Design review of a minibinder against PTS fructose transporter subunit IIA

The site on this bacterial protein, subunit IIA of a PTS fructose transporter, posed a problem of mixed chemistry. Nonpolar side chains on a helix and a neighbouring loop lay among exposed backbone groups and charged residues, so a binder had to cover a greasy surface while accommodating the polar groups around it.

Target sequence: MSTPLITADLVAVDLDATDRDDATRQLIELLTAAGRVTDADGFHADVRAREAQMATGMPGGVGLPHARSAHVVEPSLAVGKLRQGVDWGAPDGPARLVFLIAAPDGAHGDHLKILAALARRLIHESFRTSLLEASDPATVADIVSREVVVS

Starting binder, 72 residues: QEEIFAWMVRLGRMLIPLDEKEEKSFKDFVKKIKKMGLTEEQLEKVFEYLLKYASDEFKKGNFEYPLEEILQ

Computed backbone of the complex, before any changes:
């Protein structure tokens, strides 16, 4: 894959969001500005539709909004560290780390492969802590790029 | 750790569209694993297995094979 899954410009280290929808919108803005998404509103609707099937909050303060969409150019991952916790439907409390997973429509399950690869690391509290402690977007992107391997 | 078991349950539902019978079978499997008193390393191996076979393997309702190989 010539295009990396994540770069520093796809990371927000101090995301100020009022709810799940607001956080997702801001992360989509990063993807759109980076040329990964061609129609921000269209992709947002796709993510909403997927989230409505089952909320994607996970234990340990994690949200995993995702969609396969015609509006996505390349498989991409945007990461937000939320300034304050936002309800993502997890059983133990609000999300502080959000991973927005975007995959093109013609990709044979790329979004699920990315989700699985991410989950493999996210079950480890040490991985979550390393991201929460990182103060700049480049460090977050480096950690994720190194640790989240899609095969 | 209660967290990894909750991850197993939610990810299984997220990765596979489970019907009511399949969801019960999956929850029973997680309860069985929880009762085995596995080490953190062993639980990670089970988690990796679940991620690999989430869709088609859950429909078979059988995650016992190859559980001994995974844990040994």

The effect of each mutation was inferred from modelling, so structures and outcomes alike were computed rather than measured.

In the starting model, binder helix 1 laid W7, R10, L11 and M14 against the target's M54 to P59 loop, with W7, L11, M14 and L15 also meeting the target helix spanning L112 to I123. Binder helix 3 met that same helix through F47, E48 and L51. Each variant was made from, and compared with, the baseline, meaning the best design up to that point.

Once L15N/E44M/F47N was made, the predicted interaction with the target was undermined. Binder L15 had rested on target L112 and L115, E44 on target H124, and F47 on target A119 and I123. The variant could not be placed reliably. Putting two polar asparagines against nonpolar surface was a plausible cause, though the mutations were not tested separately.

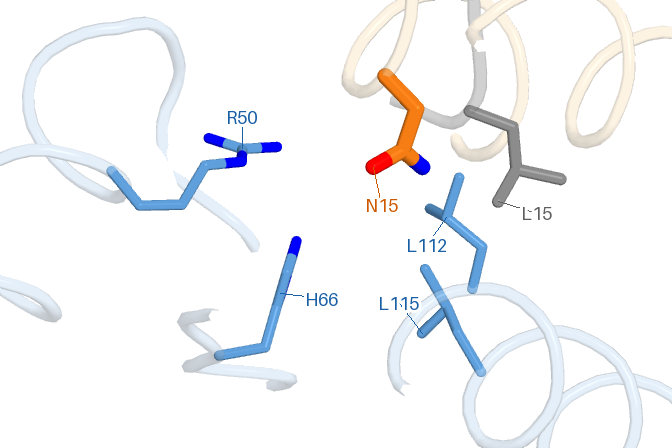
Binder L15N near target R50, H66, L112 and L115, with the old side chain gray, the new one orange and target residues blue. In every panel, a dashed line is a polar contact in that particular model; only those that persist from model to model count as bonds in the text.

In the L15F variant, predicted recognition of the target was about equal to the baseline's. The ring kept leucine's contacts with target L112 and L115 and added A116, while binder A6 settled against target P59. There was evidently room for a larger nonpolar residue, but this one brought no clear benefit and was not kept.

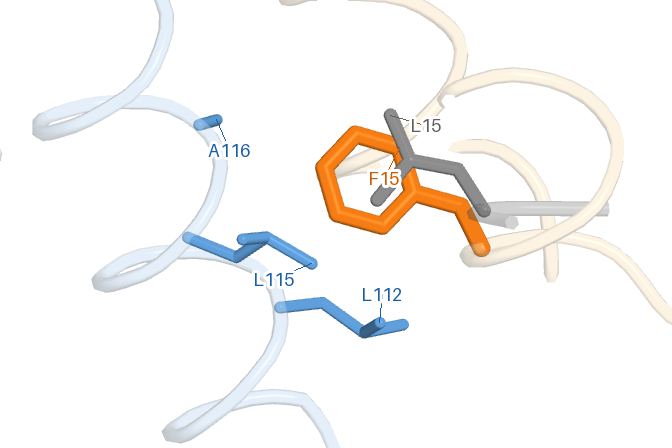
Binder L15F with target L112, L115 and A116.

With A6E/R10K/F47Y present, the binder's modelled hold tightened, and this became the baseline. Binder E6 lay against target P59, which alanine had only grazed. K10 kept hydrogen bonds to the target backbone at A55 and G57 but lost contact with P91. Y47 still covered target A119 and I123 and added a hydrogen bond to the A119 backbone. Binder I4 and M14 also gained contact with target I123 and M58, respectively. The tyrosine hydroxyl offered an attractive explanation, but no single mutation could be credited.

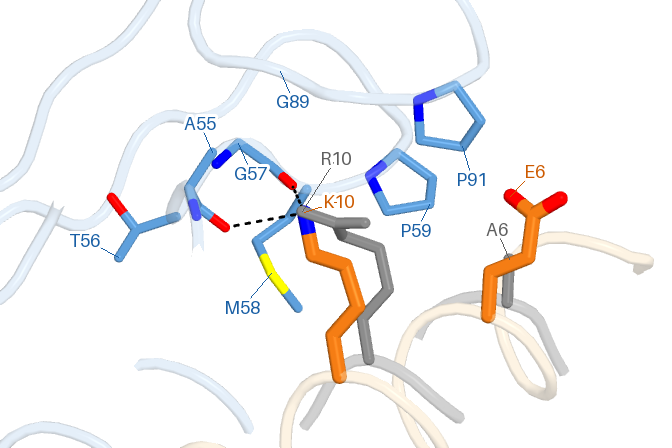
Binder R10K/A6E with target A55 to P59, G89 and P91.

Once A54F was made, the computed interaction was essentially preserved, and the baseline stood. Neither alanine nor phenylalanine at this position on binder helix 3 made lasting contact with the target, so the added bulk apparently had nothing to engage.

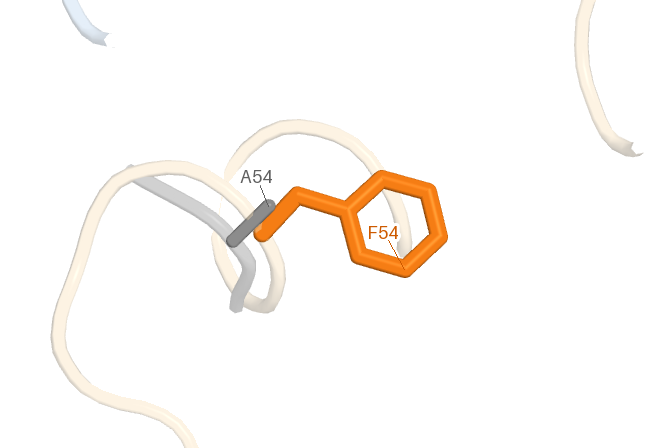
Binder A54F, with no target residue close enough to draw.

In the E3R/E6L/L15Q variant, predicted recognition was far poorer than in the baseline. Binder E3 had formed a salt bridge with target R128, E3 and E6 had both touched target P59, and L15 had covered target L112 and L115. No dependable arrangement of the complex emerged. Reversing a charge and placing an amide against leucines were both suspect, but the loss could not be apportioned among the three mutations.

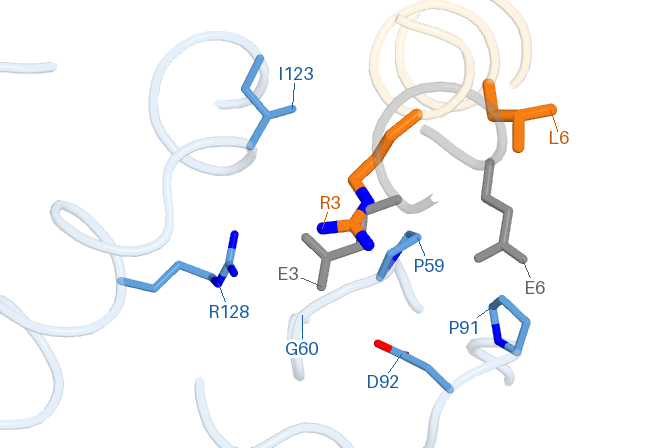
Binder E3R/E6L near target P59, P91, D92 and R128.

With E48Q present, the predicted hold loosened. Glutamine on binder helix 3 still lay against target R120, but the glutamate's salt bridge was gone. Since the two side chains are nearly the same size, the comparison pointed to the negative charge as the useful feature.

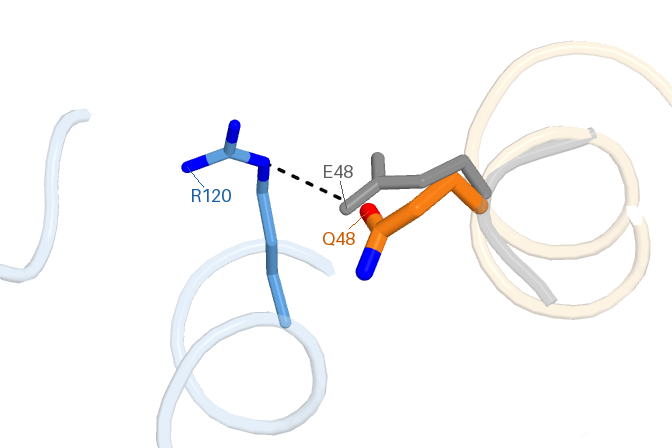
Binder E48Q with target R120.

Once L51E was made, the modelled interaction was severely undermined. Leucine on binder helix 3 had sat against target A116, A119 and R120, whereas the variant's position on the target was uncertain. Burying a carboxylate over two alanines probably cost more in lost hydration than the nearby arginine could repay.

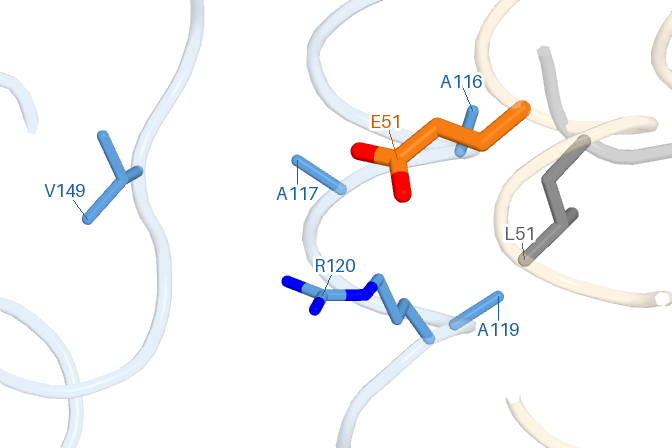
Binder L51E near target A116, A117, A119, R120 and V149.

In the L15M variant, predicted recognition improved, and the mutation was carried forward. Methionine retained target L112 and L115 and reached A116, while binder S55 gained contact with target K113. Phenylalanine had also reached A116 without benefit, albeit in an earlier baseline, so that contact alone seemed insufficient. The flexible, unbranched methionine may have fitted the helix surface more comfortably.

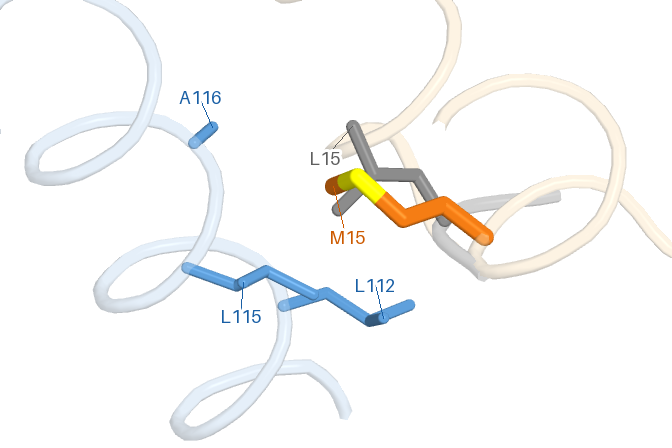
Binder L15M with target L112, L115 and A116.

With K10R restoring the original residue, the computed hold tightened, giving a new baseline. Lysine had by then been hydrogen bonding to the target backbone at G89 as well as A55 and G57. Arginine kept those bonds and regained target P91. Binder E6 also reached P91, and binder E57 formed a salt bridge with target R68. The broad guanidinium group probably suited this cluster of backbone oxygens better, suggesting that the earlier triple mutation had advanced despite R10K.

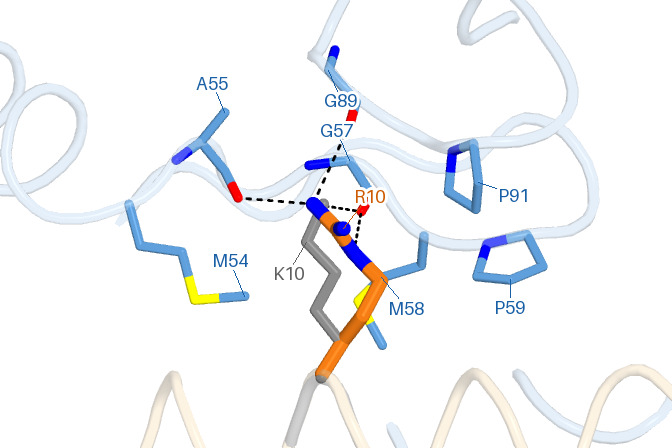
Binder K10R with target M54, A55, G57, M58, G89 and P91.

Once L11M/M14I/K32R was made, the predicted interaction weakened. Binder M11 added target L115 to leucine's contacts, but I14 lost target H66 and L115, and binder L51 slipped off target A116. Binder S55 gained target L112, while position 32, on helix 2, stayed clear of the interface. The shorter reach at position 14 looked the likeliest cause, though this variant alone could not establish it.

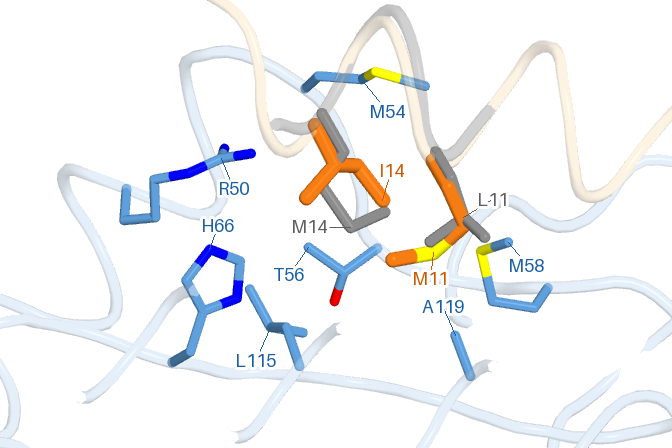
Binder M14I/L11M with target R50, M54, T56, M58, H66, L115 and A119.

In the Y47H variant, computed recognition was far poorer. Histidine still touched target I123 but lost both the packing and the backbone hydrogen bond at A119. Binder L51, S55 and E57 also parted from target A119, K113 and R68, respectively. The smaller, more polar ring apparently could not span the distance that tyrosine did, and may have unsettled the seating of helix 3.

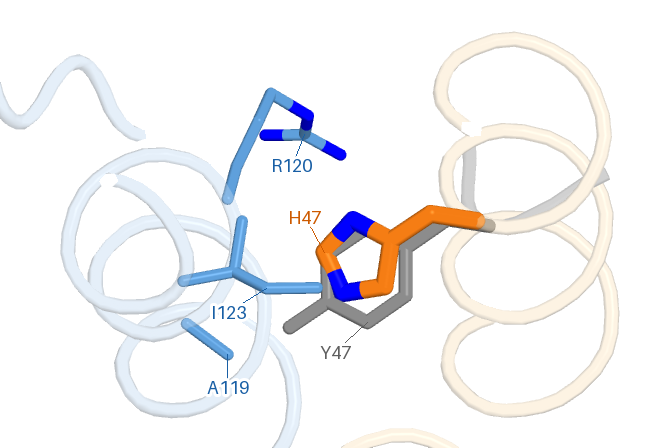
Binder Y47H with target A119, R120 and I123.

With M14I alone, the modelled hold loosened. The binder's backbone hydrogen bond to target R50 survived, as did contact with target M54 and T56, but H66 and L115 were again out of reach. This supported the inference that methionine's length let it bridge from the target's loop to its helix in a way that branched isoleucine could not.

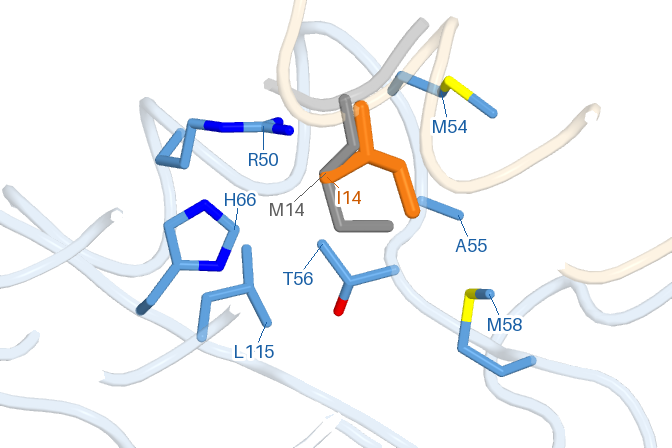
Binder M14I with target R50, M54, T56, H66 and L115.

Once L11M/Y47H/S55V was made, the predicted interaction was undermined. Binder M11 kept target M58 and A119, V55 added target L112 to K113, and H47 again lost target A119. Binder E6 left the target prolines, and W7 lost its hydrogen bond to the target P59 backbone. The setback was smaller than with Y47H alone. New contacts from binder M14 to target M58 and L64, and from binder E44 to target H124, may have compensated in part.

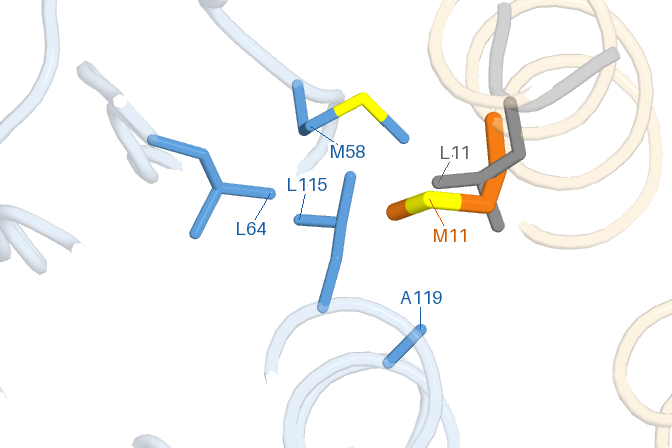
Binder L11M with target M58, L64, L115 and A119.

In the S55V variant, predicted recognition roughly matched the baseline's, and serine was retained. Valine touched target K113 just as serine had. The salt bridge between binder E57 and target R68 disappeared without evident cost, which suggested that it contributed little.

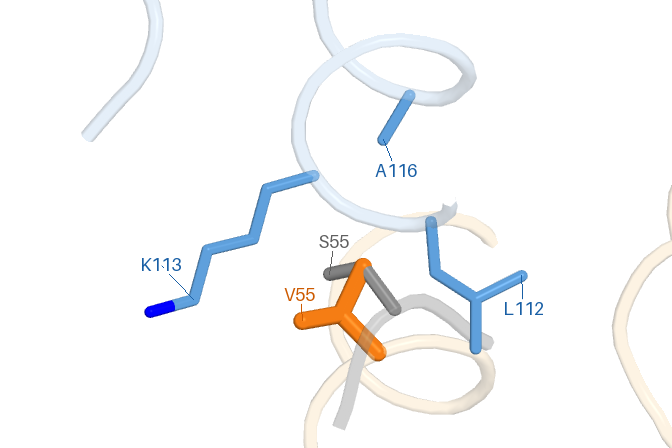
Binder S55V near target L112, K113 and A116.

With E48Q introduced into the newer baseline, the computed hold loosened sharply. Glutamine lost the salt bridge and this time only brushed target R120. Binder E57 also lost target R68, and moving binder E3 away from the like-charged target D92 brought no rescue. The weaker packing may have explained the larger penalty, and both tests argued for a negative charge at position 48.

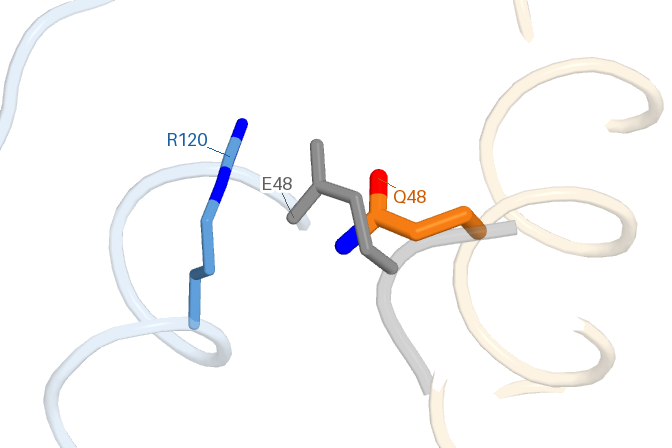
Binder E48Q with target R120.

Once M15I was made, the modelled interaction was greatly weakened. Isoleucine kept target L115 but gave up L112 and A116, and the binder's E57 salt bridge was lost. Leucine, of equal size, had reached L112, so shape was the likely problem: isoleucine branches next to the backbone, which restricts where it can point from a helix.

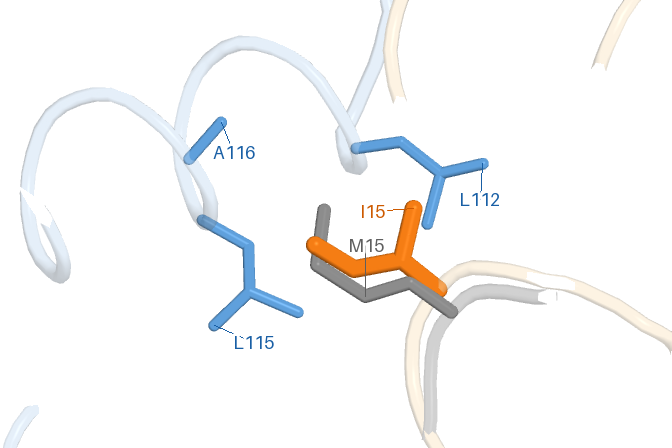
Binder M15I with target L112, L115 and A116.

In the E3R/L11I/S55L variant, predicted recognition was poorer. Binder R3 gained a salt bridge to target D92 but faced a like charge in R128, the reverse of glutamate's situation. I11 traded target M58 for L115, and L55 left target K113 and only skimmed L112. Binder M14 lost its backbone hydrogen bond to target R50, and E57 its salt bridge. The charge swap seemed to exchange one conflict for another, but no individual mutation could be blamed.

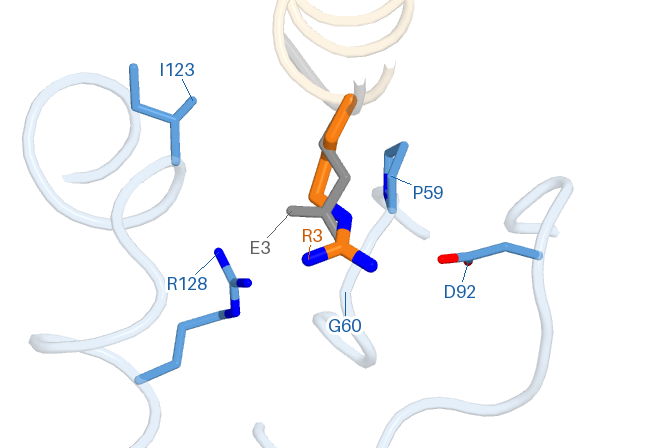
Binder E3R with target P59, G60, D92, I123 and R128.

With M14H present, the predicted hold loosened. Histidine added hydrogen bonds to target R50 and the A55 backbone, yet, like isoleucine, it lost target H66 and L115. Elsewhere, binder W7 gained target L64 and E57 lost target R68. The new polar bonds, formed in competition with water, apparently did not replace methionine's nonpolar reach.

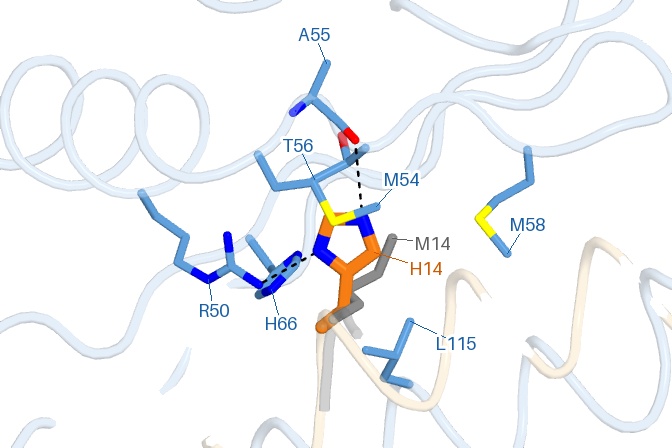
Binder M14H with target R50, M54, A55, T56, H66 and L115.

The best design overall was the baseline established by K10R, which differed from the start by A6E/L15M/F47Y. It was predicted to engage the target far better than the starting binder, and its interface was modelled with confidence.

Final sequence: QEEIFEWMVRLGRMMIPLDEKEEKSFKDFVKKIKKMGLTEEQLEKVYEYLLKYASDEFKKGNFEYPLEEILQ

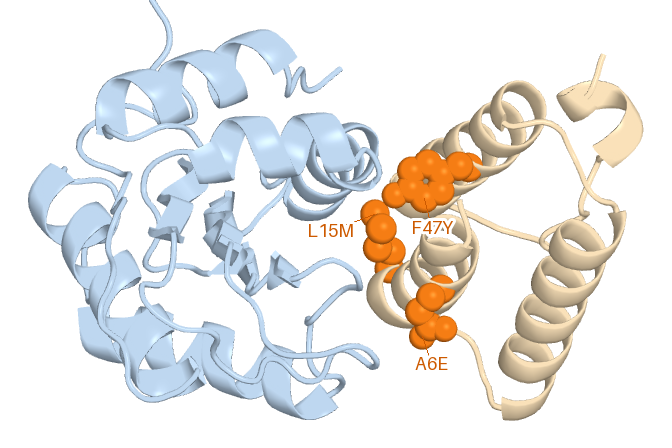
The final complex, with the target pale blue, the binder pale orange and the side chains changed by A6E/L15M/F47Y as orange spheres.

Taken together, the predictions favored a nonpolar core supplied by binder helices 1 and 3. Methionine did best of the residues tried at position 14, where it reached target H66 and L115, and at position 15, where it covered target L112, L115 and A116. Binder L51 suited the surface over target A116 and A119. Binder W7 and L11 sat between the target's loop and helix, although W7 was never varied and L11 was changed only alongside other residues.

Around that core, the predictions favored well-matched polar groups on the binder: arginine at 10 for the target's loop backbone, tyrosine at 47 for the A119 backbone, and glutamate at 48 for target R120. Binder E6 lay against target P59 and P91, but its own contribution was never isolated, and binder positions 54 and 55 tolerated phenylalanine and valine without gain. The models disfavored isoleucine at 14 or 15, histidine at 14 or 47, loss of the charge at 48 and a carboxylate at 51. Less directly, since they appeared only in combinations, they also argued against polar amides at 15 and 47.